Binder edits against a transposase zinc-ribbon domain

The target is a transposase zinc-ribbon domain-containing protein from Acinetobacter.

Target sequence: MYFMSKGSVENYSFISIKQLNLKSLFSADHLKKYKNISITASNDYGSYNLRLTHSPCNYGGVRFWFLCSCGKRYTKLYFKCRTYACRQCHQLNYISQQWNKSDIPLLRVRRLRSRLQWSQDVRDWPIYQKPKNMRYKKFSALVRELEKREQERLQMFIVYLNGLGIR

Starting minibinder sequence: MRRFELGEDAILEVTPGGVIVLFERNPTRPRTDEELRRLAARVRRELRRAGLLPPRTLVVVVQPWRDED

Predicted structure:
């Protein structure tokens, strides 16, 4: 016989402060004595150490937060790729993995250069010459999109380099 | 929904949110990250073996701890 909780089936796709009922477990004196709170979540994929912090609440209580590896506080962390993190950290991990997996960012840049009738070799500096069969408004929009995609590609590379410990 | 005192030093709780929480009230020494992961895994395994772990249920170990400063 086991605990009769029907609402637990998807619980480990994230972990939230609300799920944990922590206010009933801590007293004010206990929180003064213990500055850190270690929390370890165990799901079907493994066990994961998380950091918990607290702050005063407007109504005389205590608010609890997860401290993500990015340094920010959240009431919820998401489980993806065998890690608990905030949405922004998961997005950065995805961006770093895209740099390693495929040339999709490079292909986007090449496609835009082709539409502008520029060299598709990204090592060639852009000349910023408008095709004669293109309206200036469309040209400006394509150039802005190209610059955005190049900045995104650079950012992915920088995240990748930081993952290697180069800086 | 259900709380069980494990002596004076620990509480086991099935929360209204459907999570199983083990709270260690008075830890005697700091535990390493590896010790904590092993403890959480052991608690999960024992609950499963006893038939007390519903499918896809999160087991959480909470240990207050002082900075080593």

All structures and binding effects here are computed predictions, and none has been tested by experiment.

1. The first variant combines P54V and P64I. Binder P54, in a loop, has no lasting target contact, while P64, on strand 4, rests against target F26, H30 and Y34. Does this pair improve binding over the starting design? Result: No, predicted binding declines sharply. The model cannot place the binder reliably, so there are no new contacts to interpret, and neither edit can be singled out.

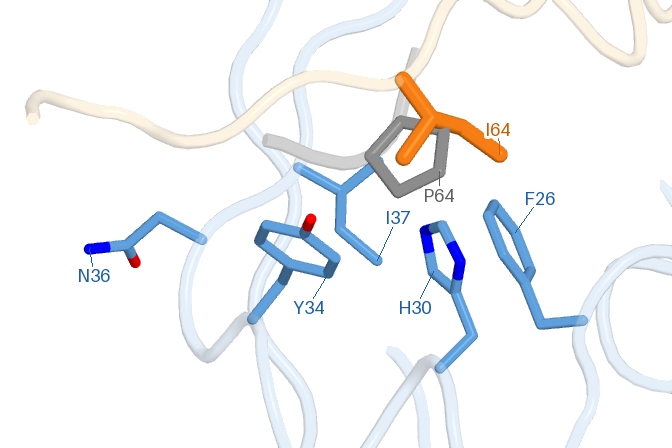
P64I near target F26, H30 and Y34, with the old side chain in gray, the new one in orange and target residues in blue. Here and below, any dashes link polar atoms that lie close in one sampled model; the text counts only contacts that most of the models share.

2. P64T alone replaces the same proline beside target F26, H30 and Y34. Would it raise or lower binding relative to the starting design? Result: Raise it, the model predicts. Threonine stays against target F26 and H30, gives up Y34 and forms a hydrogen bond to H30. A compact side chain with a hydroxyl probably suits this aromatic but partly polar patch. P64T is carried forward in the best design so far.

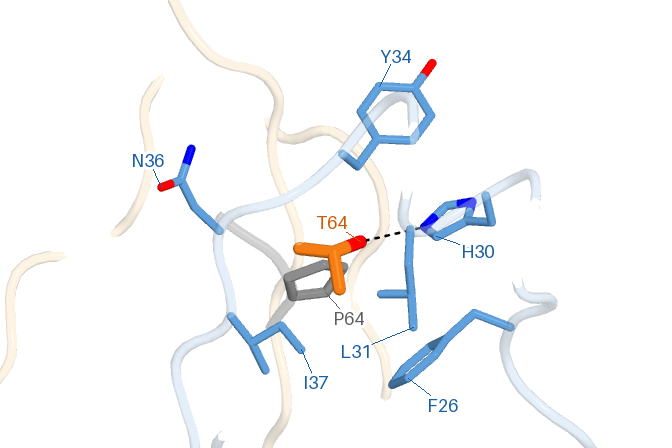
P64T among target F26, H30 and Y34.

3. Binder R44, on helix 1, forms a salt bridge with target D44 and a hydrogen bond to the S42 backbone. Binder V60, on strand 4, nestles among target L20, I39 and A41. What consequence do R44S and V60F have together? Result: Predicted binding becomes much weaker. Serine bonds to target S42 but loses the salt bridge. Phenylalanine also reaches target I15, while binder T15 loses its hold on target Q19, L20 and N21. The lost charge, crowding by the ring, or both could be responsible.

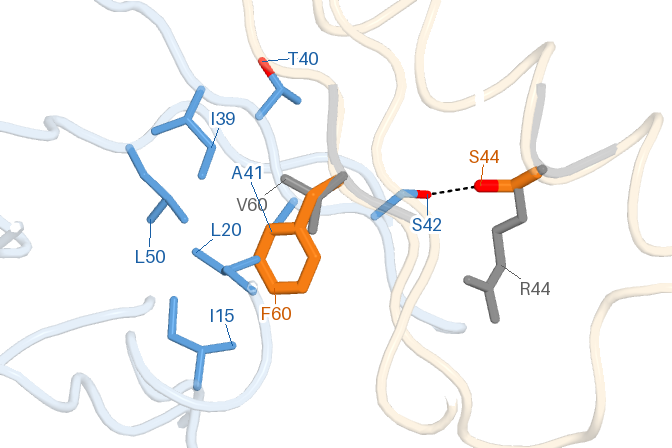
V60F and R44S near target I15, L20, I39, A41 and S42.

4. Binder L58, in the loop before strand 4, lies against target I15 and N43. What happens to binding with L58Q? Result: It is predicted to stay about level. Glutamine hydrogen-bonds to target Y84 and the F14 backbone, and these polar contacts may roughly repay the lost packing. The best design so far keeps leucine.

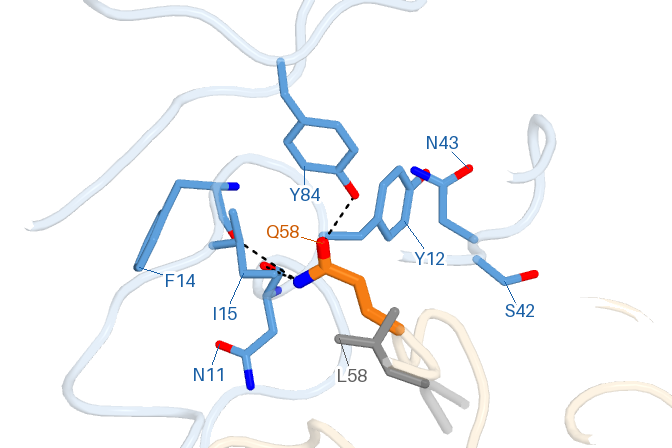
L58Q near target F14, I15, N43 and Y84.

5. In a binder loop, P16 touches target N21. Is it true that P16V would impair recognition of the target? Result: True, predicted recognition suffers. Valine makes no lasting contact, and neighboring binder T15 slips away from target L20 and N21. Proline's ring restricts the backbone, so it may hold this loop in a shape that lets both residues reach the target.

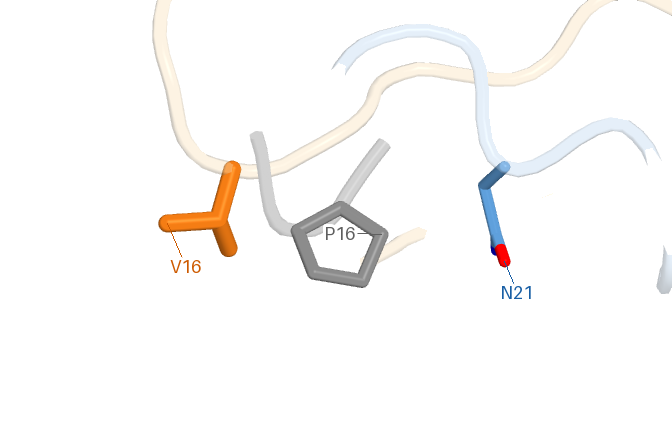
P16V beside target N21.

6. Binder R3, on strand 1, hydrogen-bonds to target S24. Binder R66, in the tail after strand 4, lies along target K33 and Y34, close to the lysine's like charge. Do R3W and R66L improve on the best design so far? Result: No, predicted binding declines. Tryptophan finds no stable partner, and binder E13 also loses its bond to target S24. Leucine still meets target K33 and Y34, but any relief from charge repulsion is apparently too little to offset the pair's costs.

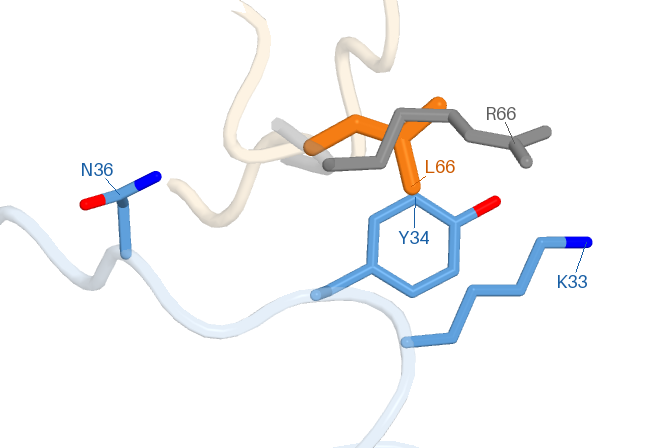
R66L near target K33, Y34 and N36.

7. Binder L36, on helix 1, presses against the target strand at S38, I39 and T40, while the binder's loop residue R56 has no regular partner. Would L36N with R56G raise or lower binding? Result: Raise it, according to the prediction. Asparagine only grazes target S38, T40 and N49, and glycine brushes target N11, Y12 and D44. The backbone of binder R66 gains a hydrogen bond to target N36. Asparagine may suit the polar surface, or glycine may relax the loop, but these sparse contacts do not settle it. Both edits are carried forward.

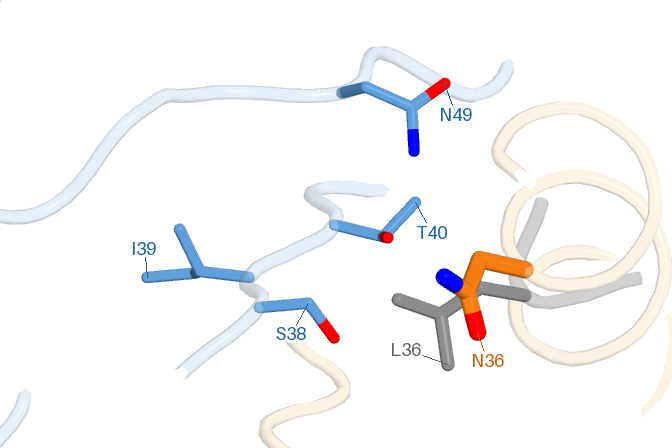
L36N facing target S38, I39, T40 and N49.

8. Binder R3 hydrogen-bonds to the backbone of target S24, and binder R66 lies along target K33 and Y34 with a backbone bond to target N36. What consequence do R3L and R66K have? Result: Predicted binding becomes stronger. Leucine makes no lasting contact, but binder R2 takes over the bond to target S24. Lysine keeps the arginine's contacts and its positive charge. The handover suggests that R3 is dispensable, though it does not show which edit brings the gain. Both join the best design so far.

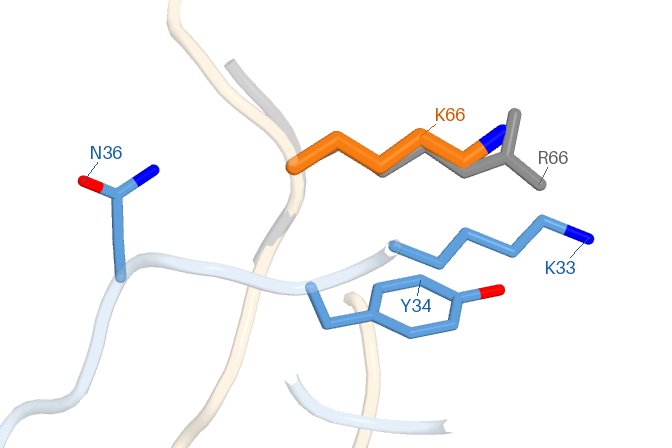
R66K near target K33, Y34 and N36.

9. Binder N36 lightly touches target S38, T40 and N49, and binder K66 sits against target Y34 and the like-charged K33. What happens to binding when N36L restores the original leucine and K66E reverses the charge? Result: Predicted binding deteriorates. Leucine contacts target S38. Glutamate remains by target K33 and Y34 but forms no salt bridge, and its backbone bond to target N36 is gone. Binder D33 and Q63 lose hydrogen bonds too. Either edit could be the cause, and an opposite charge nearby evidently does not guarantee a pairing.

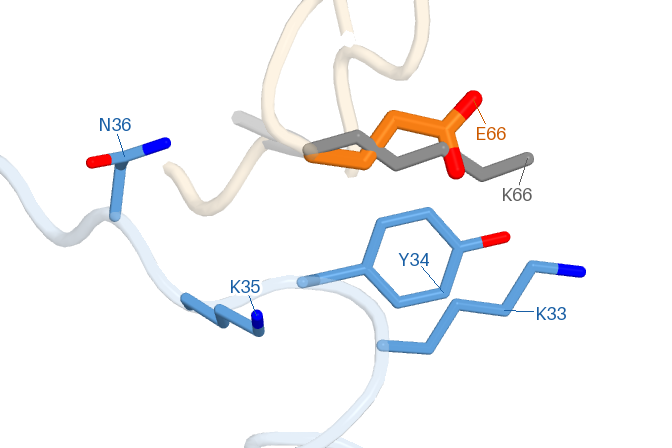
K66E near target K33, Y34, K35 and N36.

10. Binder R25, on strand 3, leans on target H30 and Y34. Is it true that R25I would impair recognition? Result: True, recognition is predicted to weaken. Isoleucine touches the same residues, while binder R2 and E13 lose their bonds to target S24. Arginine's long, positively charged side chain may suit aromatic rings better, although the local contacts alone do not explain the drop.

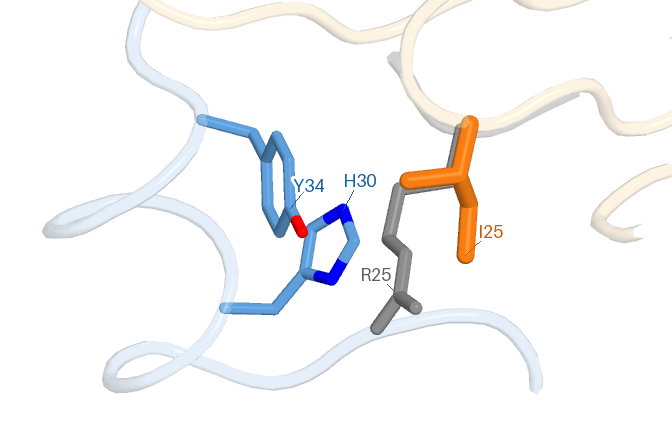
R25I beside target H30 and Y34.

11. Binder V21, on strand 3, skims target L20 and L25, and binder V60 sits among target L20, I39 and A41. Do V21T and V60L improve on the best design so far? Result: No, predicted binding declines steeply. Threonine only skims target L25, and leucine keeps target L20 and A41 but loses I39. A hydroxyl may be unwelcome beside the target's leucines, or position 60 may need valine's compact shape, which would also fit the V60F variant.

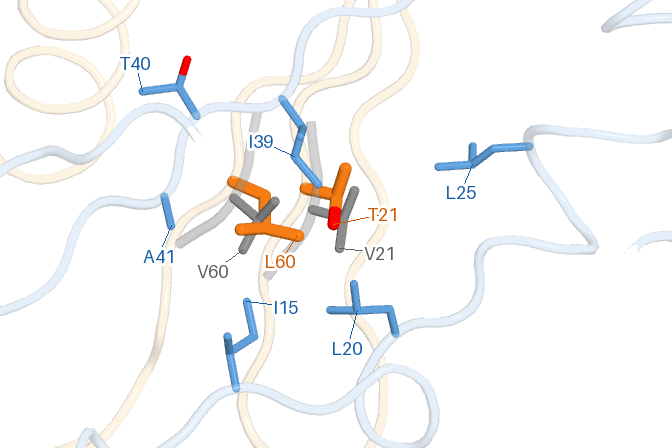
V60L and V21T near target L20, L25, I39 and A41.

12. Binder R44 pairs with target D44 and bonds to the S42 backbone. In the binder's tail, D67 forms a salt bridge with target K35 and a hydrogen bond to target N36. Would R44W with D67L raise or lower binding? Result: Lower it greatly, the model predicts. Tryptophan lies over target S42, N43 and D44, and leucine rests on target K35, but those salt bridges and hydrogen bonds vanish. Hydrophobic bulk seems a poor substitute for charge pairing at one or both sites.

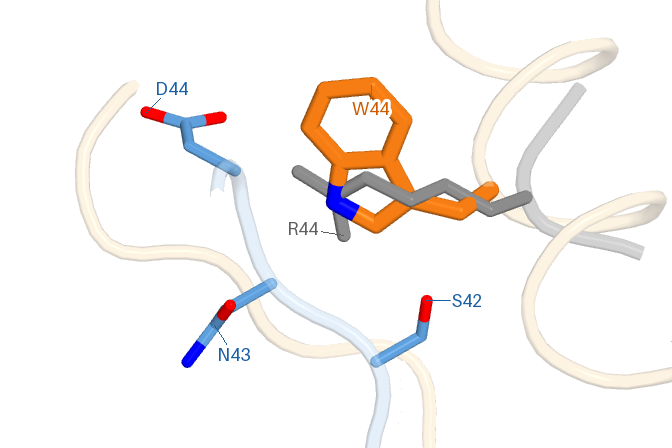
R44W near target S42, N43 and D44.

13. Binder V19, on strand 3, rests against target Q19, and binder A41, on helix 1, just reaches target S42 and S47. What consequence do V19N and A41Y have? Result: Predicted binding becomes far weaker. Asparagine hardly meets target Q19, and binder T15 loses its bond to that residue's backbone. Tyrosine gains no firmer contact despite its size. Asparagine favors strands less than valine does and may unsettle this region, but the tyrosine could also be responsible.

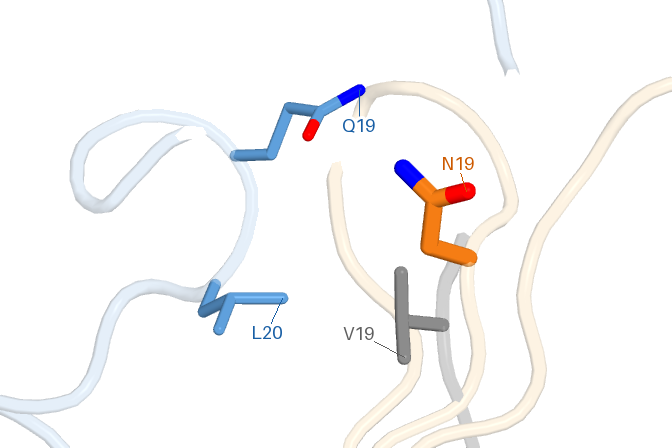
V19N near target Q19 and L20.

14. On strand 4, binder Q63 bonds to target S38 through both backbone and side chain, and binder T64 hydrogen-bonds to target H30. What happens to binding with Q63R and T64I? Result: It is predicted to deteriorate severely. Arginine keeps only the backbone pairing. Isoleucine contacts target F26, Y34 and I37 but leaves H30, as does binder R25. The added hydrophobic contact apparently cannot replace the lost polar bonds, though the two edits' shares are unknown.

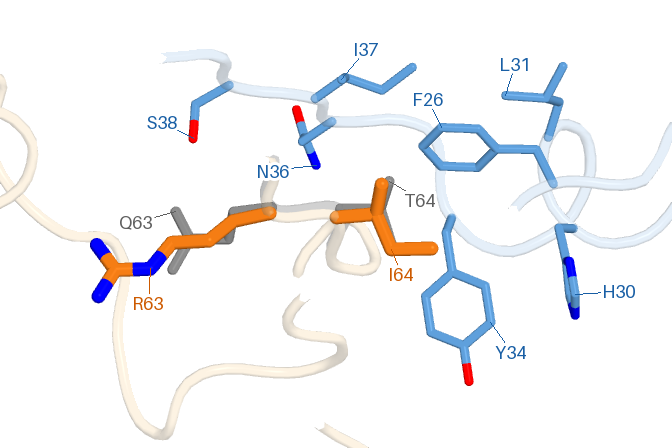
T64I and Q63R near target F26, H30, Y34, I37 and S38.

15. Binder F23, on strand 3, covers target L25 and F26, while binder R44 holds the salt bridge to target D44. Is it true that F23M with R44Y would impair recognition? Result: True, predicted recognition is badly impaired. Methionine keeps target F26 but loses L25. Tyrosine hydrogen-bonds to the side chain and backbone of target D44, yet offers no positive charge. Thinner hydrophobic cover, the missing salt bridge, or both may account for the fall.

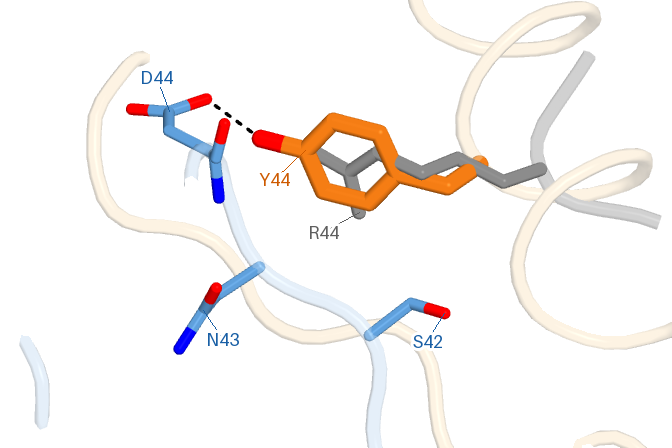
R44Y near target S42, N43 and D44.

16. Binder E13, on strand 2, hydrogen-bonds to target S24, and binder P16 touches target N21. Do E13D and P16V improve on the best design so far? Result: No, predicted binding declines. Neither new residue holds a target contact. Aspartate, one carbon shorter than glutamate, may fall short of target S24, but P16V was already unfavorable alone, so the cost of E13D is uncertain.

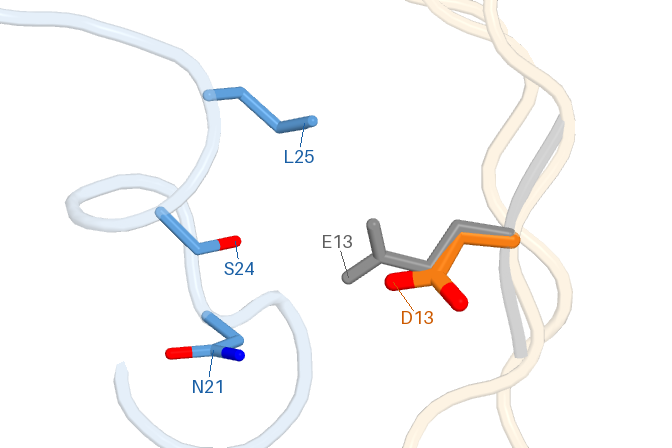
E13D near target N21, S24 and L25.

17. Binder R44 pairs with target D44, and binder V59, on strand 4, is joined backbone to backbone with target S42. Would R44E with V59D raise or lower binding? Result: Lower it drastically, by prediction. No dependable bound arrangement emerges, so any explanation is tentative. Glutamate would bring a negative charge toward target D44, and aspartate, a poor strand former, could disturb the pairing with target S42.

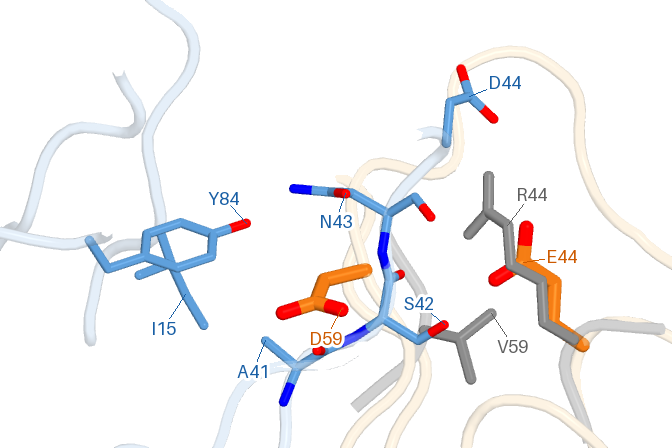
R44E and V59D near target S42, N43 and D44, with the variant laid onto the earlier design's pose.

18. Binder I11, on strand 2, meets target L25, and binder P16 meets target N21. What consequence do I11L and P16V have? Result: Predicted binding becomes weaker. Both contacts disappear. Leucine branches differently from isoleucine, which may explain why it misses target L25, but P16V could account for the decline by itself.

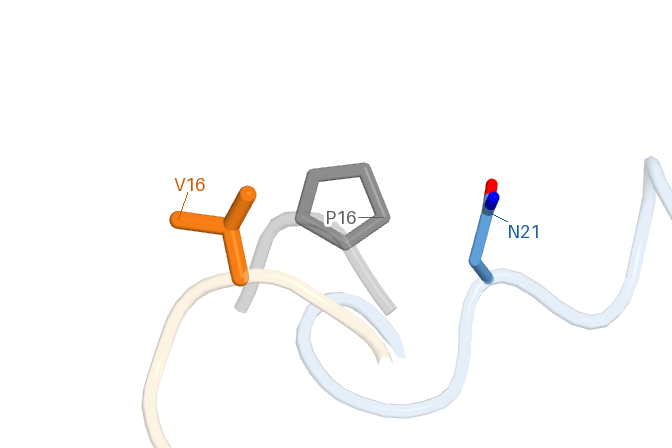
P16V next to target N21.

19. Binder T64 lies against target H30 and hydrogen-bonds to it. What happens to binding with T64A alone? Result: Predicted binding deteriorates sharply. Alanine touches only target F26, and binder R2 and E13 lose their bonds to target S24. Since threonine also outperforms proline, and both variants with isoleucine here fare poorly, its hydroxyl bond to target H30 probably matters, along with its modest bulk.

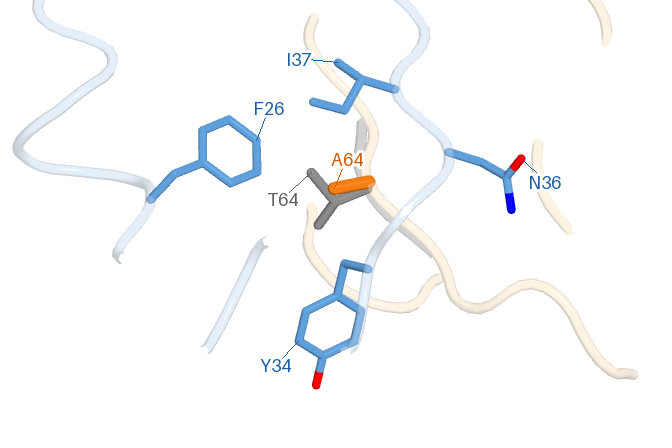
T64A near target F26, Y34 and I37, with the old binder laid onto the new pose.

The best design overall is variant 8, which carries R3L, L36N, R56G, T64 from the P64T edit, and R66K. Its predicted binding is far better than that of the starting design, and its interface is modeled with confidence.

Final sequence: MRLFELGEDAILEVTPGGVIVLFERNPTRPRTDEENRRLAARVRRELRRAGLLPPGTLVVVVQTWKDED

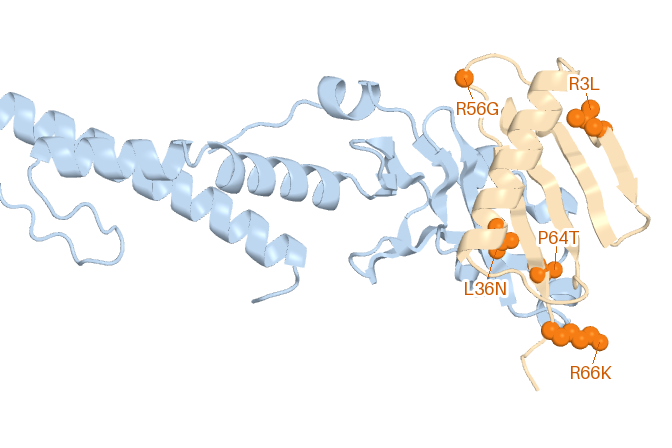
The whole final complex, with the target in pale blue, the binder in pale orange and the side chains that differ from the start as orange spheres.

What does this target want from a binder? The predictions favor a strand that pairs with the target's own, with binder V59, V61, Q63 and W65 making backbone bonds along target K35 to S42. Beside it, they favor closely fitted hydrophobic side chains: binder V60 and V62 against target L20, F26, I39 and A41, and binder F23 and I11 over target L25. Binder D33 and R37 add helix contacts with target S47 and N49.

Around this core, the clearest predicted preferences come from single edits: threonine at binder position 64 for target H30, proline at 16 by target N21, and arginine at 25 against target H30 and Y34. Position 58 accepts either leucine or glutamine. Arginine at 44, opposite target D44, also looks important, since every variant replacing it does far worse, though each carries a second edit. Paired edits likewise give tentative support to asparagine at binder position 36, lysine at 66 and aspartate at 67.

The predictions argue against removing the hydroxyl at 64 or the proline at 16 and, less directly, against enlarging V60, putting aspartate at 59 or trading salt bridges for hydrophobic bulk.